Designing an antibody Fv against a bacterial GatB/YqeY domain

The site on this bacterial GatB/YqeY domain-containing protein poses a problem of mixed chemistry. Its helices expose methionine, valine, leucine and alanine side chains among many lysines and arginines and a few glutamates. An antibody has to cover the nonpolar patches without stranding the neighboring charges away from water or a partner.

Target sequence: MSLLERVQKDMVSAMKAKEELRLNAIRMIKAALLKHKADTMQEADEAAEMKILSSLIKQRRESADMFRKGGREDQALKEEAELKLIEGYMPAAAGEEEIERAIEAAMAETGITSLKQMGVVMKAAQAKLAGKRVDGKAMSEKVRSKLS

Starting Fv: VH: DVQLQESGPSLVKPSQTLSLTCSVTGDSITRGFASWIRKFPGNRLEYMGYVVNGEFRHYNPSLKSRISITRDTSKNQYYLDLNSVTTEDTATYYCANEELDYWGQGTLVTVSA VL: DIVLTQSPATLSVTPGNSVSLSCRASQSVKELLHWYQQKSHESPRLLIKFADFRESGIPSRFSGSGSGTDFTLSINSVETEDFGMYFCQQNKGLTFTFGGGTKLEIK

In silico complex, binder last:
Amino acid sequence: MSLLERVQKDMVSAMKAKEELRLNAIRMIKAALLKHKADTMQEADEAAEMKILSSLIKQRRESADMFRKGGREDQALKEEAELKLIEGYMPAAAGEEEIERAIEAAMAETGITSLKQMGVVMKAAQAKLAGKRVDGKAMSEKVRSKLS
Amino acid sequence: DVQLQESGPSLVKPSQTLSLTCSVTGDSITRGFASWIRKFPGNRLEYMGYVVNGEFRHYNPSLKSRISITRDTSKNQYYLDLNSVTTEDTATYYCANEELDYWGQGTLVTVSA
Amino acid sequence: DIVLTQSPATLSVTPGNSVSLSCRASQSVKELLHWYQQKSHESPRLLIKFADFRESGIPSRFSGSGSGTDFTLSINSVETEDFGMYFCQQNKGLTFTFGGGTKLEIK
Repeated sequence: MSLLERVQKDMVSAMKAKEELRLNAIRMIKAALLKHKADTMQEADEAAEMKILSSLIKQRRESADMFRKGGREDQALKEEAELKLIEGYMPAAAGEEEIERAIEAAMAETGITSLKQMGVVMKAAQAKLAGKRVDGKAMSEKVRSKLS
Repeated sequence: DVQLQESGPSLVKPSQTLSLTCSVTGDSITRGFASWIRKFPGNRLEYMGYVVNGEFRHYNPSLKSRISITRDTSKNQYYLDLNSVTTEDTATYYCANEELDYWGQGTLVTVSA
Repeated sequence: DIVLTQSPATLSVTPGNSVSLSCRASQSVKELLHWYQQKSHESPRLLIKFADFRESGIPSRFSGSGSGTDFTLSINSVETEDFGMYFCQQNKGLTFTFGGGTKLEIK
């Protein structure tokens, strides 16, 4: 089930339960997915879905920070509540042990031991973590450490 | 409860712009989803276009050069503009939400010389 | 754009009998196909969403089935208040479309 199909079905439940913040989160996701479809003439794949969700989360965090700096704690909390609901559509985060195993498997599979080819190891490890959210900076640091 | 109500002229001359308002009560439209649909004589329905979260608008390609959907969040209203109308644009016009479970009552617009 | 073809255009039925209305899509819409009823002088009313999910308050004599390109709305034991127009609508594509409708009338 695509993210667009999932949010369209969840919208029914949120409307009937009058869950205002949940509806707001769903409508933001839906708008971004429809814009992607119009811009590219294609449905968003998993990578595009994750990029869209990450962007929305970033925007909500920035908005919450701005409200808090302006003394609007109530609005900041609303932004953060919407942020949490958007996060609920992200795949589960890969744990540290999962990331370590993926890097080790990628190094074994590629046979790479040099930092000059770190990008190949990164790509192979990311493929082994498909369906999981991964902090790219943290994974990069772990790969670099193992190839040093 | 959410309610939608269309308003605007009932008679428009050919080549003019048809302008309709959808007034929403019972919910804020700031992050809303709204649709414009029309019913022709002969009971054919046409999905004219929609707006989501005020950020994304899509129009039926048959109308794309003539249609505009806008809104004013301070008035809690959506707007439909249809340029260069002909007698073929005679229809009952509806606004509705994204699931089409809340519809306005509809407003009949006749395009006549 | 995705074309929805409804058949028959008109269906005459004696109250108490059962009927089936067809909607065929020009390409797959998966389950993103919805059914509406419109009686004279009324706004359309949502009956079935996502091919087979009956909207709250809709009588159990209405049911939907299908996926992909072929969809059916079934009305068990038609009642006099069921006469009117029936439309299918898809929101799988970027441009949302309605079918041409089926008129359900008394025989």

The structures and outcomes here are all computational: a prediction, not an assay, decides each comparison. Antibody residues carry HC or LC for the heavy or light chain and are numbered sequentially along that chain, while residues without a prefix belong to the target.

In the starting model, HC F33, HC Y50, HC V52 and HC F56 cover the helical stretch from K30 to A38. CDR-H3 lies against M11, V12, M15 and R27, and the light chain reaches E5, K9 and V12. Each round mutates the running best, initially this design, and is compared with it.

1. The opening round pairs HC L100->N in CDR-H3 with LC K92->Y in CDR-L3. The leucine has no steady target contact, while the lysine forms a salt bridge with E43 and a backbone hydrogen bond to K37, whose positive charge lies close to its own. The variant scores above the starting design and becomes the running best. LC Y92 keeps the backbone bond, LC N91 gains a hydrogen bond to Q8, and HC N100 makes no steady contact. Relief of the lysine-lysine repulsion may outweigh the lost salt bridge, though neither mutation is tested alone.

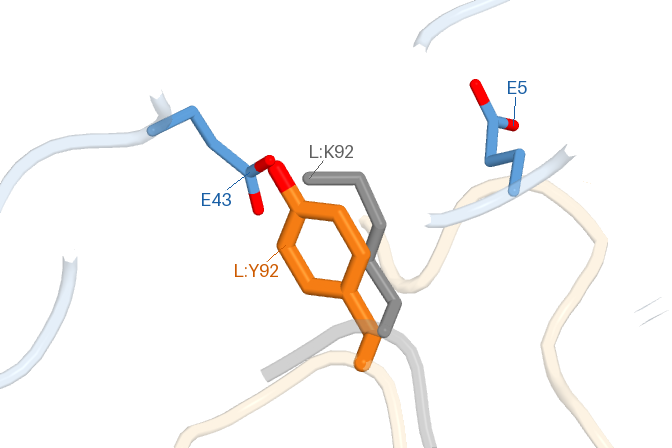
LC K92->Y near target E5 and E43, with the old side chain in gray, the new one in orange and target residues in blue. In every panel, a dashed line is a polar contact in that particular model; some don't hold up in repeat predictions, and the text doesn't count them.

2. HC D27->N and HC S28->D move a negative charge one step along CDR-H1. The original aspartate pairs with R27 but also sits near the like-charged E20, and the serine has no steady partner. The result scores level with the running best, so neither mutation is kept. Neither new residue holds a target contact, and LC K49 loses its packing against V12. An attraction and a repulsion disappear together, and they may roughly cancel.

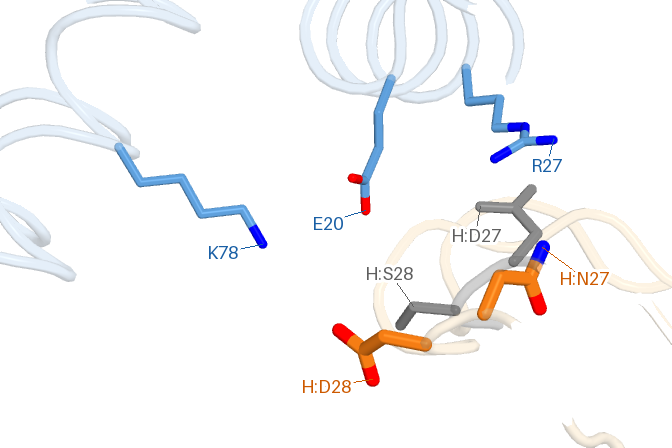
HC D27->N and HC S28->D with target E20, R27 and K78.

3. Next come HC N53->P in CDR-H2, where the asparagine rests against M28, and LC N91->L in CDR-L3, where it hydrogen-bonds to Q8. This pair scores far below the running best and is dropped. The complex cannot be modelled with confidence, so there are no new contacts to read. Proline restricts the backbone and leucine removes a polar group, and this round cannot tell those effects apart.

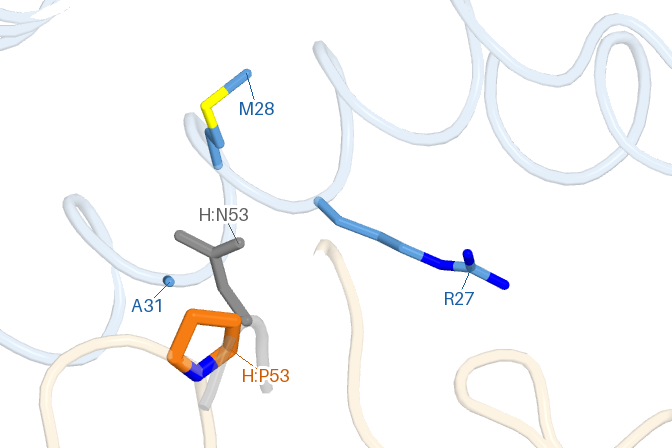
HC N53->P, laid onto the earlier design's pose, with target R27, M28 and A31.

4. LC N91->L is now made by itself, again replacing the amide that bonds to Q8. It too scores far below the running best, with no reliable placement on the target, and is discarded. This mutation is therefore enough to account for the previous result. Leucine is close to asparagine in size but its side chain cannot hydrogen-bond, which suggests that polarity matters here, either for meeting Q8 or for shaping the loop.

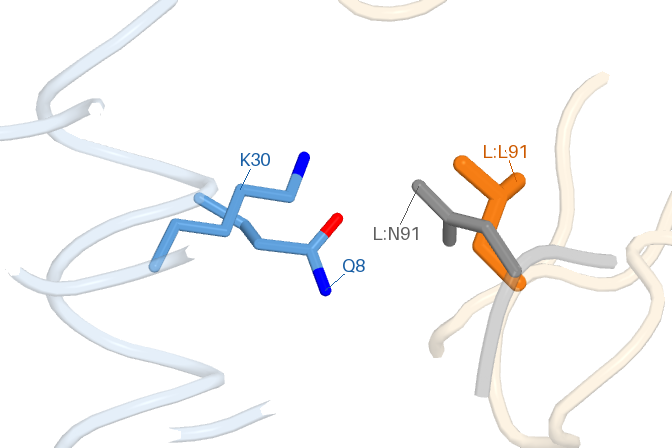
LC N91->L, laid onto the earlier design's pose, with target Q8 and K30.

5. HC N53->Y enlarges the residue lying on M28, and HC E98->L replaces a CDR-H3 glutamate that packs against M11 and R27 and forms a salt bridge with the latter. Together they score below the running best, which stands. The tyrosine reaches A31 as well as M28, while the leucine has no steady contact. The cost could come from the lost ion pair or from a bulky ring crowding the helix.

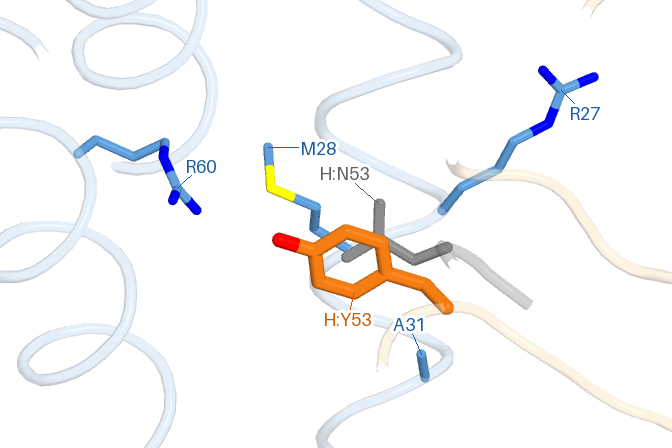
HC N53->Y with target R27, M28, A31 and R60.

6. Both aromatic residues of CDR-H2 change, through HC Y50->M and HC F56->Y. The original tyrosine touches L34, and the phenylalanine spreads over A31, L34, K35 and A38. The variant scores far below the running best and is set aside. No trustworthy pose emerges. Methionine gives up a rigid ring, and the new tyrosine may push a hydroxyl into a largely nonpolar contact, so either mutation could be responsible.

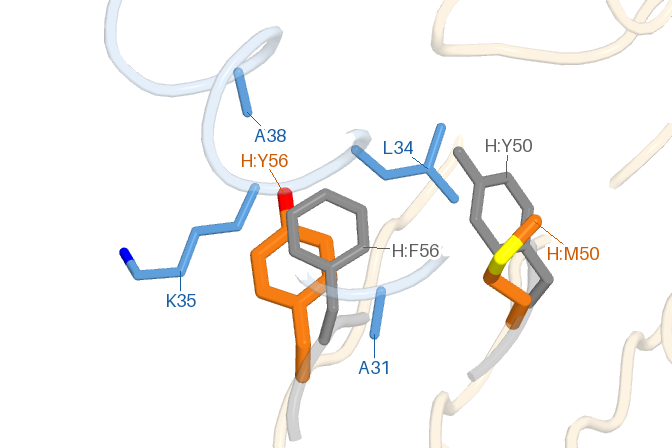
HC Y50->M and HC F56->Y, laid onto the earlier design's pose, with target A31, L34, K35 and A38.

7. This round combines HC R31->H in CDR-H1 with LC F50->M in CDR-L2. The arginine lies along N24 and M28 and bridges to E79 and E82, with the like-charged R60 nearby, while the phenylalanine covers Q8, K9 and V12. The pair scores about the same as the running best and is not adopted. The histidine retains only N24, the methionine keeps Q8 and K9, and HC N53 leaves M28. Meanwhile HC E98 pairs with K30, HC E99 pairs with R27, and LC L32 meets L4. These gains, with the end of the repulsion from R60, may offset the losses.

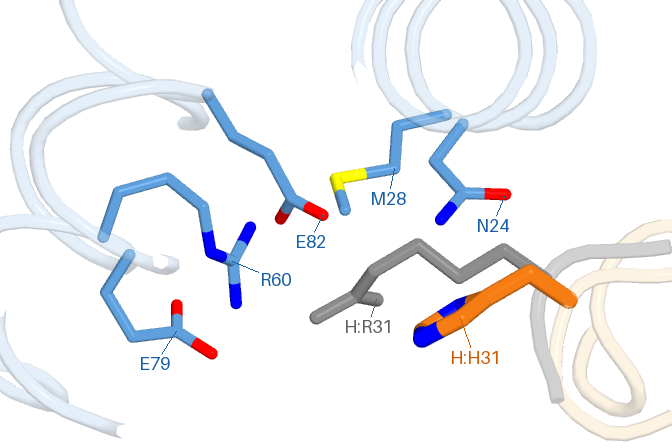
HC R31->H with target N24, M28, R60, E79 and E82.

8. HC N53->P returns on its own, replacing the asparagine that touches M28. It scores on a par with the running best, which is retained. The proline packs against R27 instead, and LC K30 and LC L94 add packing on E5 and K37, respectively. The loop apparently accepts proline, which further implicates LC N91->L in round 3.

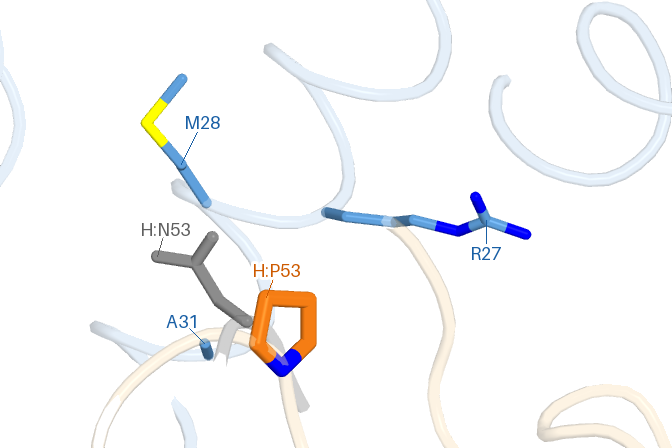
HC N53->P with target R27, M28 and A31.

9. LC E31->P alters a CDR-L1 glutamate that only grazes K9. The mutant scores below the running best and is not carried forward. The antibody shifts on the target, bringing the proline onto V12 and LC F53 onto K16, while LC F50 loses K9 and LC N91 loses its bond to Q8. Proline may reshape the loop at its neighbors' expense, and it also removes an acid facing a lysine-rich helix.

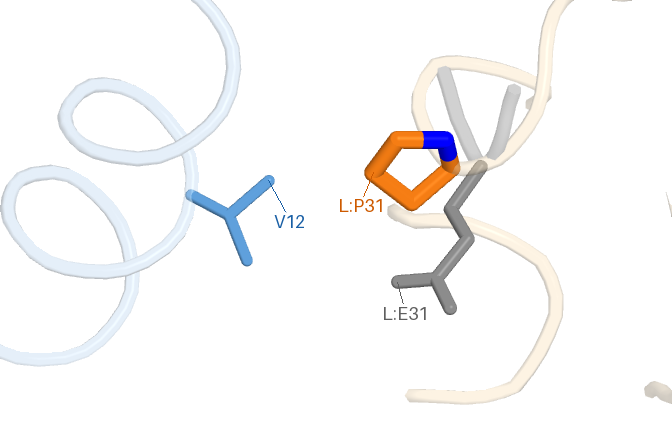
LC E31->P with target V12, the old binder laid onto the new pose.

10. HC G32->S adds a side chain where glycine just brushes R27, and HC F56->W enlarges the ring lying across A31, L34, K35 and A38. The combination scores below the running best, and both are dropped. The serine finds no steady partner, and the tryptophan touches only K35. The larger ring probably fits poorly in the shallow surface between the alanines, although the serine may share the blame.

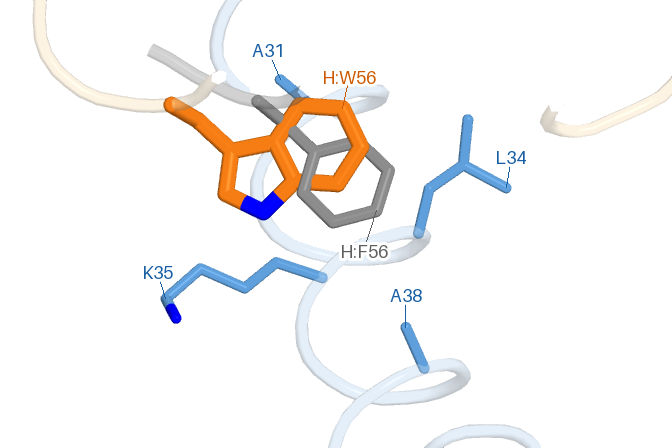
HC F56->W with target A31, L34, K35 and A38.

11. At the base of CDR-H3, HC N97->I replaces an asparagine in marginal contact with M15. This scores below the running best and is left behind. The pose becomes uncertain, a change that so slight a contact does not explain. The asparagine may support the loop in a way that a branched, nonpolar residue cannot.

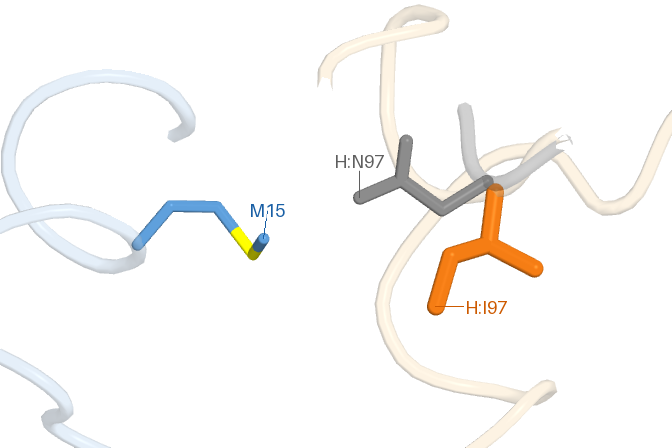
HC N97->I, laid onto the earlier design's pose, with target M15.

12. HC E98->L is tried again, now with LC K30->L in CDR-L1. Each removes a salt bridge, the glutamate's with R27 and the lysine's with E5, and the glutamate also packs against M11 and R27. The variant scores far above the running best and takes its place. The pose shifts, with LC L30 settling on K9 and HC L98 holding no steady contact. HC E99 takes over the pairing with R27, and LC E31 packs on V12 and bridges to K16. HC R31 moves away from M28 and R60, and LC K49 leaves V12. Removing the two charges seems to allow a better seating, in which other acids meet the target's basic residues. Since HC E98->L also appears in round 5, its effect may depend on its partner, and neither mutation can take sole credit.

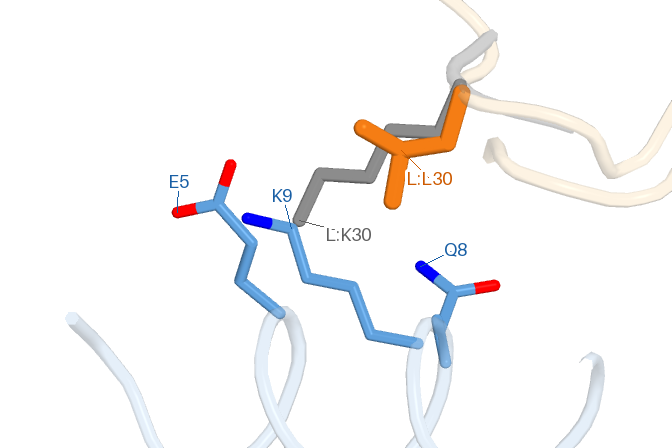
LC K30->L with target E5, Q8 and K9, the old binder laid onto the new pose.

13. HC V52->A trims a CDR-H2 valine that packs against A31. The mutant scores above the running best and is carried forward. The alanine hardly reaches A31, but HC R31 regains M28, HC L98 now packs on R27, and HC E99 on M11. The valine may have acted as a spacer, so that shortening it lets the surrounding loops settle closer.

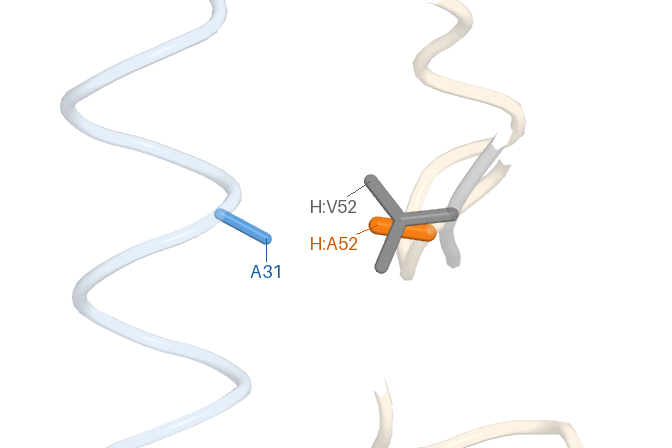
HC V52->A with target A31.

14. HC R31->M is paired with LC L30->I. The arginine packs on N24, M28 and E82 and bridges to E79 and E82, again near R60, while the leucine touches K9. The variant scores even with the running best, so nothing is adopted. Methionine keeps N24 and M28, and isoleucine adds Q8 to K9. As in round 7, the arginine's salt bridges look dispensable, perhaps because repulsion from R60 offsets them.

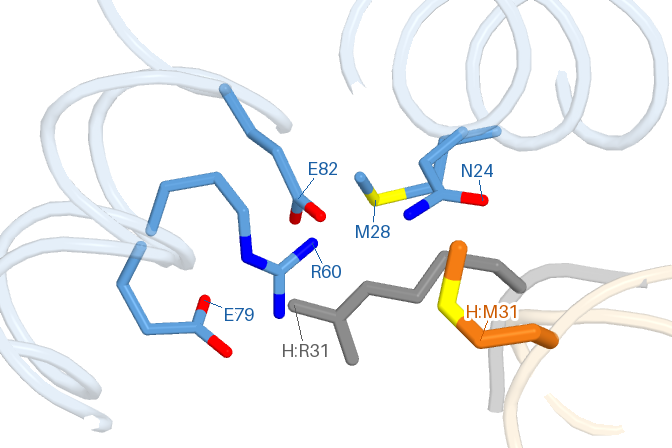
HC R31->M with target N24, M28, R60, E79 and E82.

15. HC G54->T places a branched side chain in CDR-H2, where glycine only skims K35. It scores below the running best and is not kept. The threonine packs against M28 and A31, but HC R31 loses its packing on N24 and M28 and its salt bridge with E79. The added bulk may prop the heavy chain away from the helix, or the turn may need glycine's flexibility.

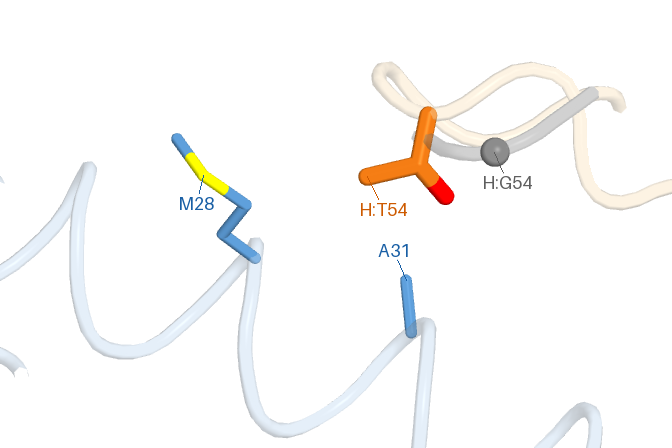
HC G54->T with target M28 and A31.

The best design overall comes from round 13 and carries HC V52->A, HC E98->L, HC L100->N, LC K30->L and LC K92->Y. It scores far above the starting Fv, with a confidently predicted interface.

Final Fv: VH: DVQLQESGPSLVKPSQTLSLTCSVTGDSITRGFASWIRKFPGNRLEYMGYVANGEFRHYNPSLKSRISITRDTSKNQYYLDLNSVTTEDTATYYCANLENDYWGQGTLVTVSA VL: DIVLTQSPATLSVTPGNSVSLSCRASQSVLELLHWYQQKSHESPRLLIKFADFRESGIPSRFSGSGSGTDFTLSINSVETEDFGMYFCQQNYGLTFTFGGGTKLEIK

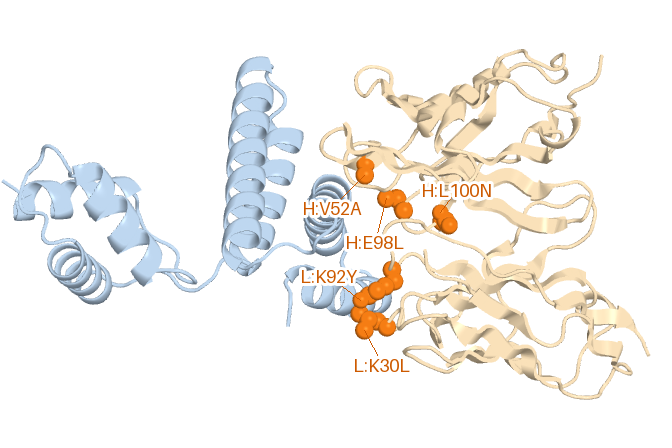
The whole final complex, with the target in pale blue, the binder in pale orange and side chains that differ from the start as orange spheres.

On this target, the predictions favor nonpolar cover for two helical patches. HC F33, HC F56 and LC L94 lie over the stretch from K30 to A38, where phenylalanine is the best-supported choice at HC 56. LC F50 covers M11, V12 and M15, with LC L30, LC L32 and LC Y92 beside it on Q8 and K9. Around these patches, the favored design presents acids to basic residues: HC E99 meets R27, and LC E31 and LC D52 meet K16. It has uncharged side chains at HC 98, LC 30 and LC 92, although each arrived with a second mutation.

The models also prefer small residues at HC 52 and HC 54, and asparagine at LC 91 and HC 97. HC 31 appears more tolerant, and HC 53 accepts proline. The mutations to avoid are leucine at LC 91, isoleucine at HC 97, proline at LC 31 and, probably, added bulk in CDR-H2. An individual salt bridge or extra contact is a poor guide to predicted binding here, where the seating of the loops as a whole seems to matter more.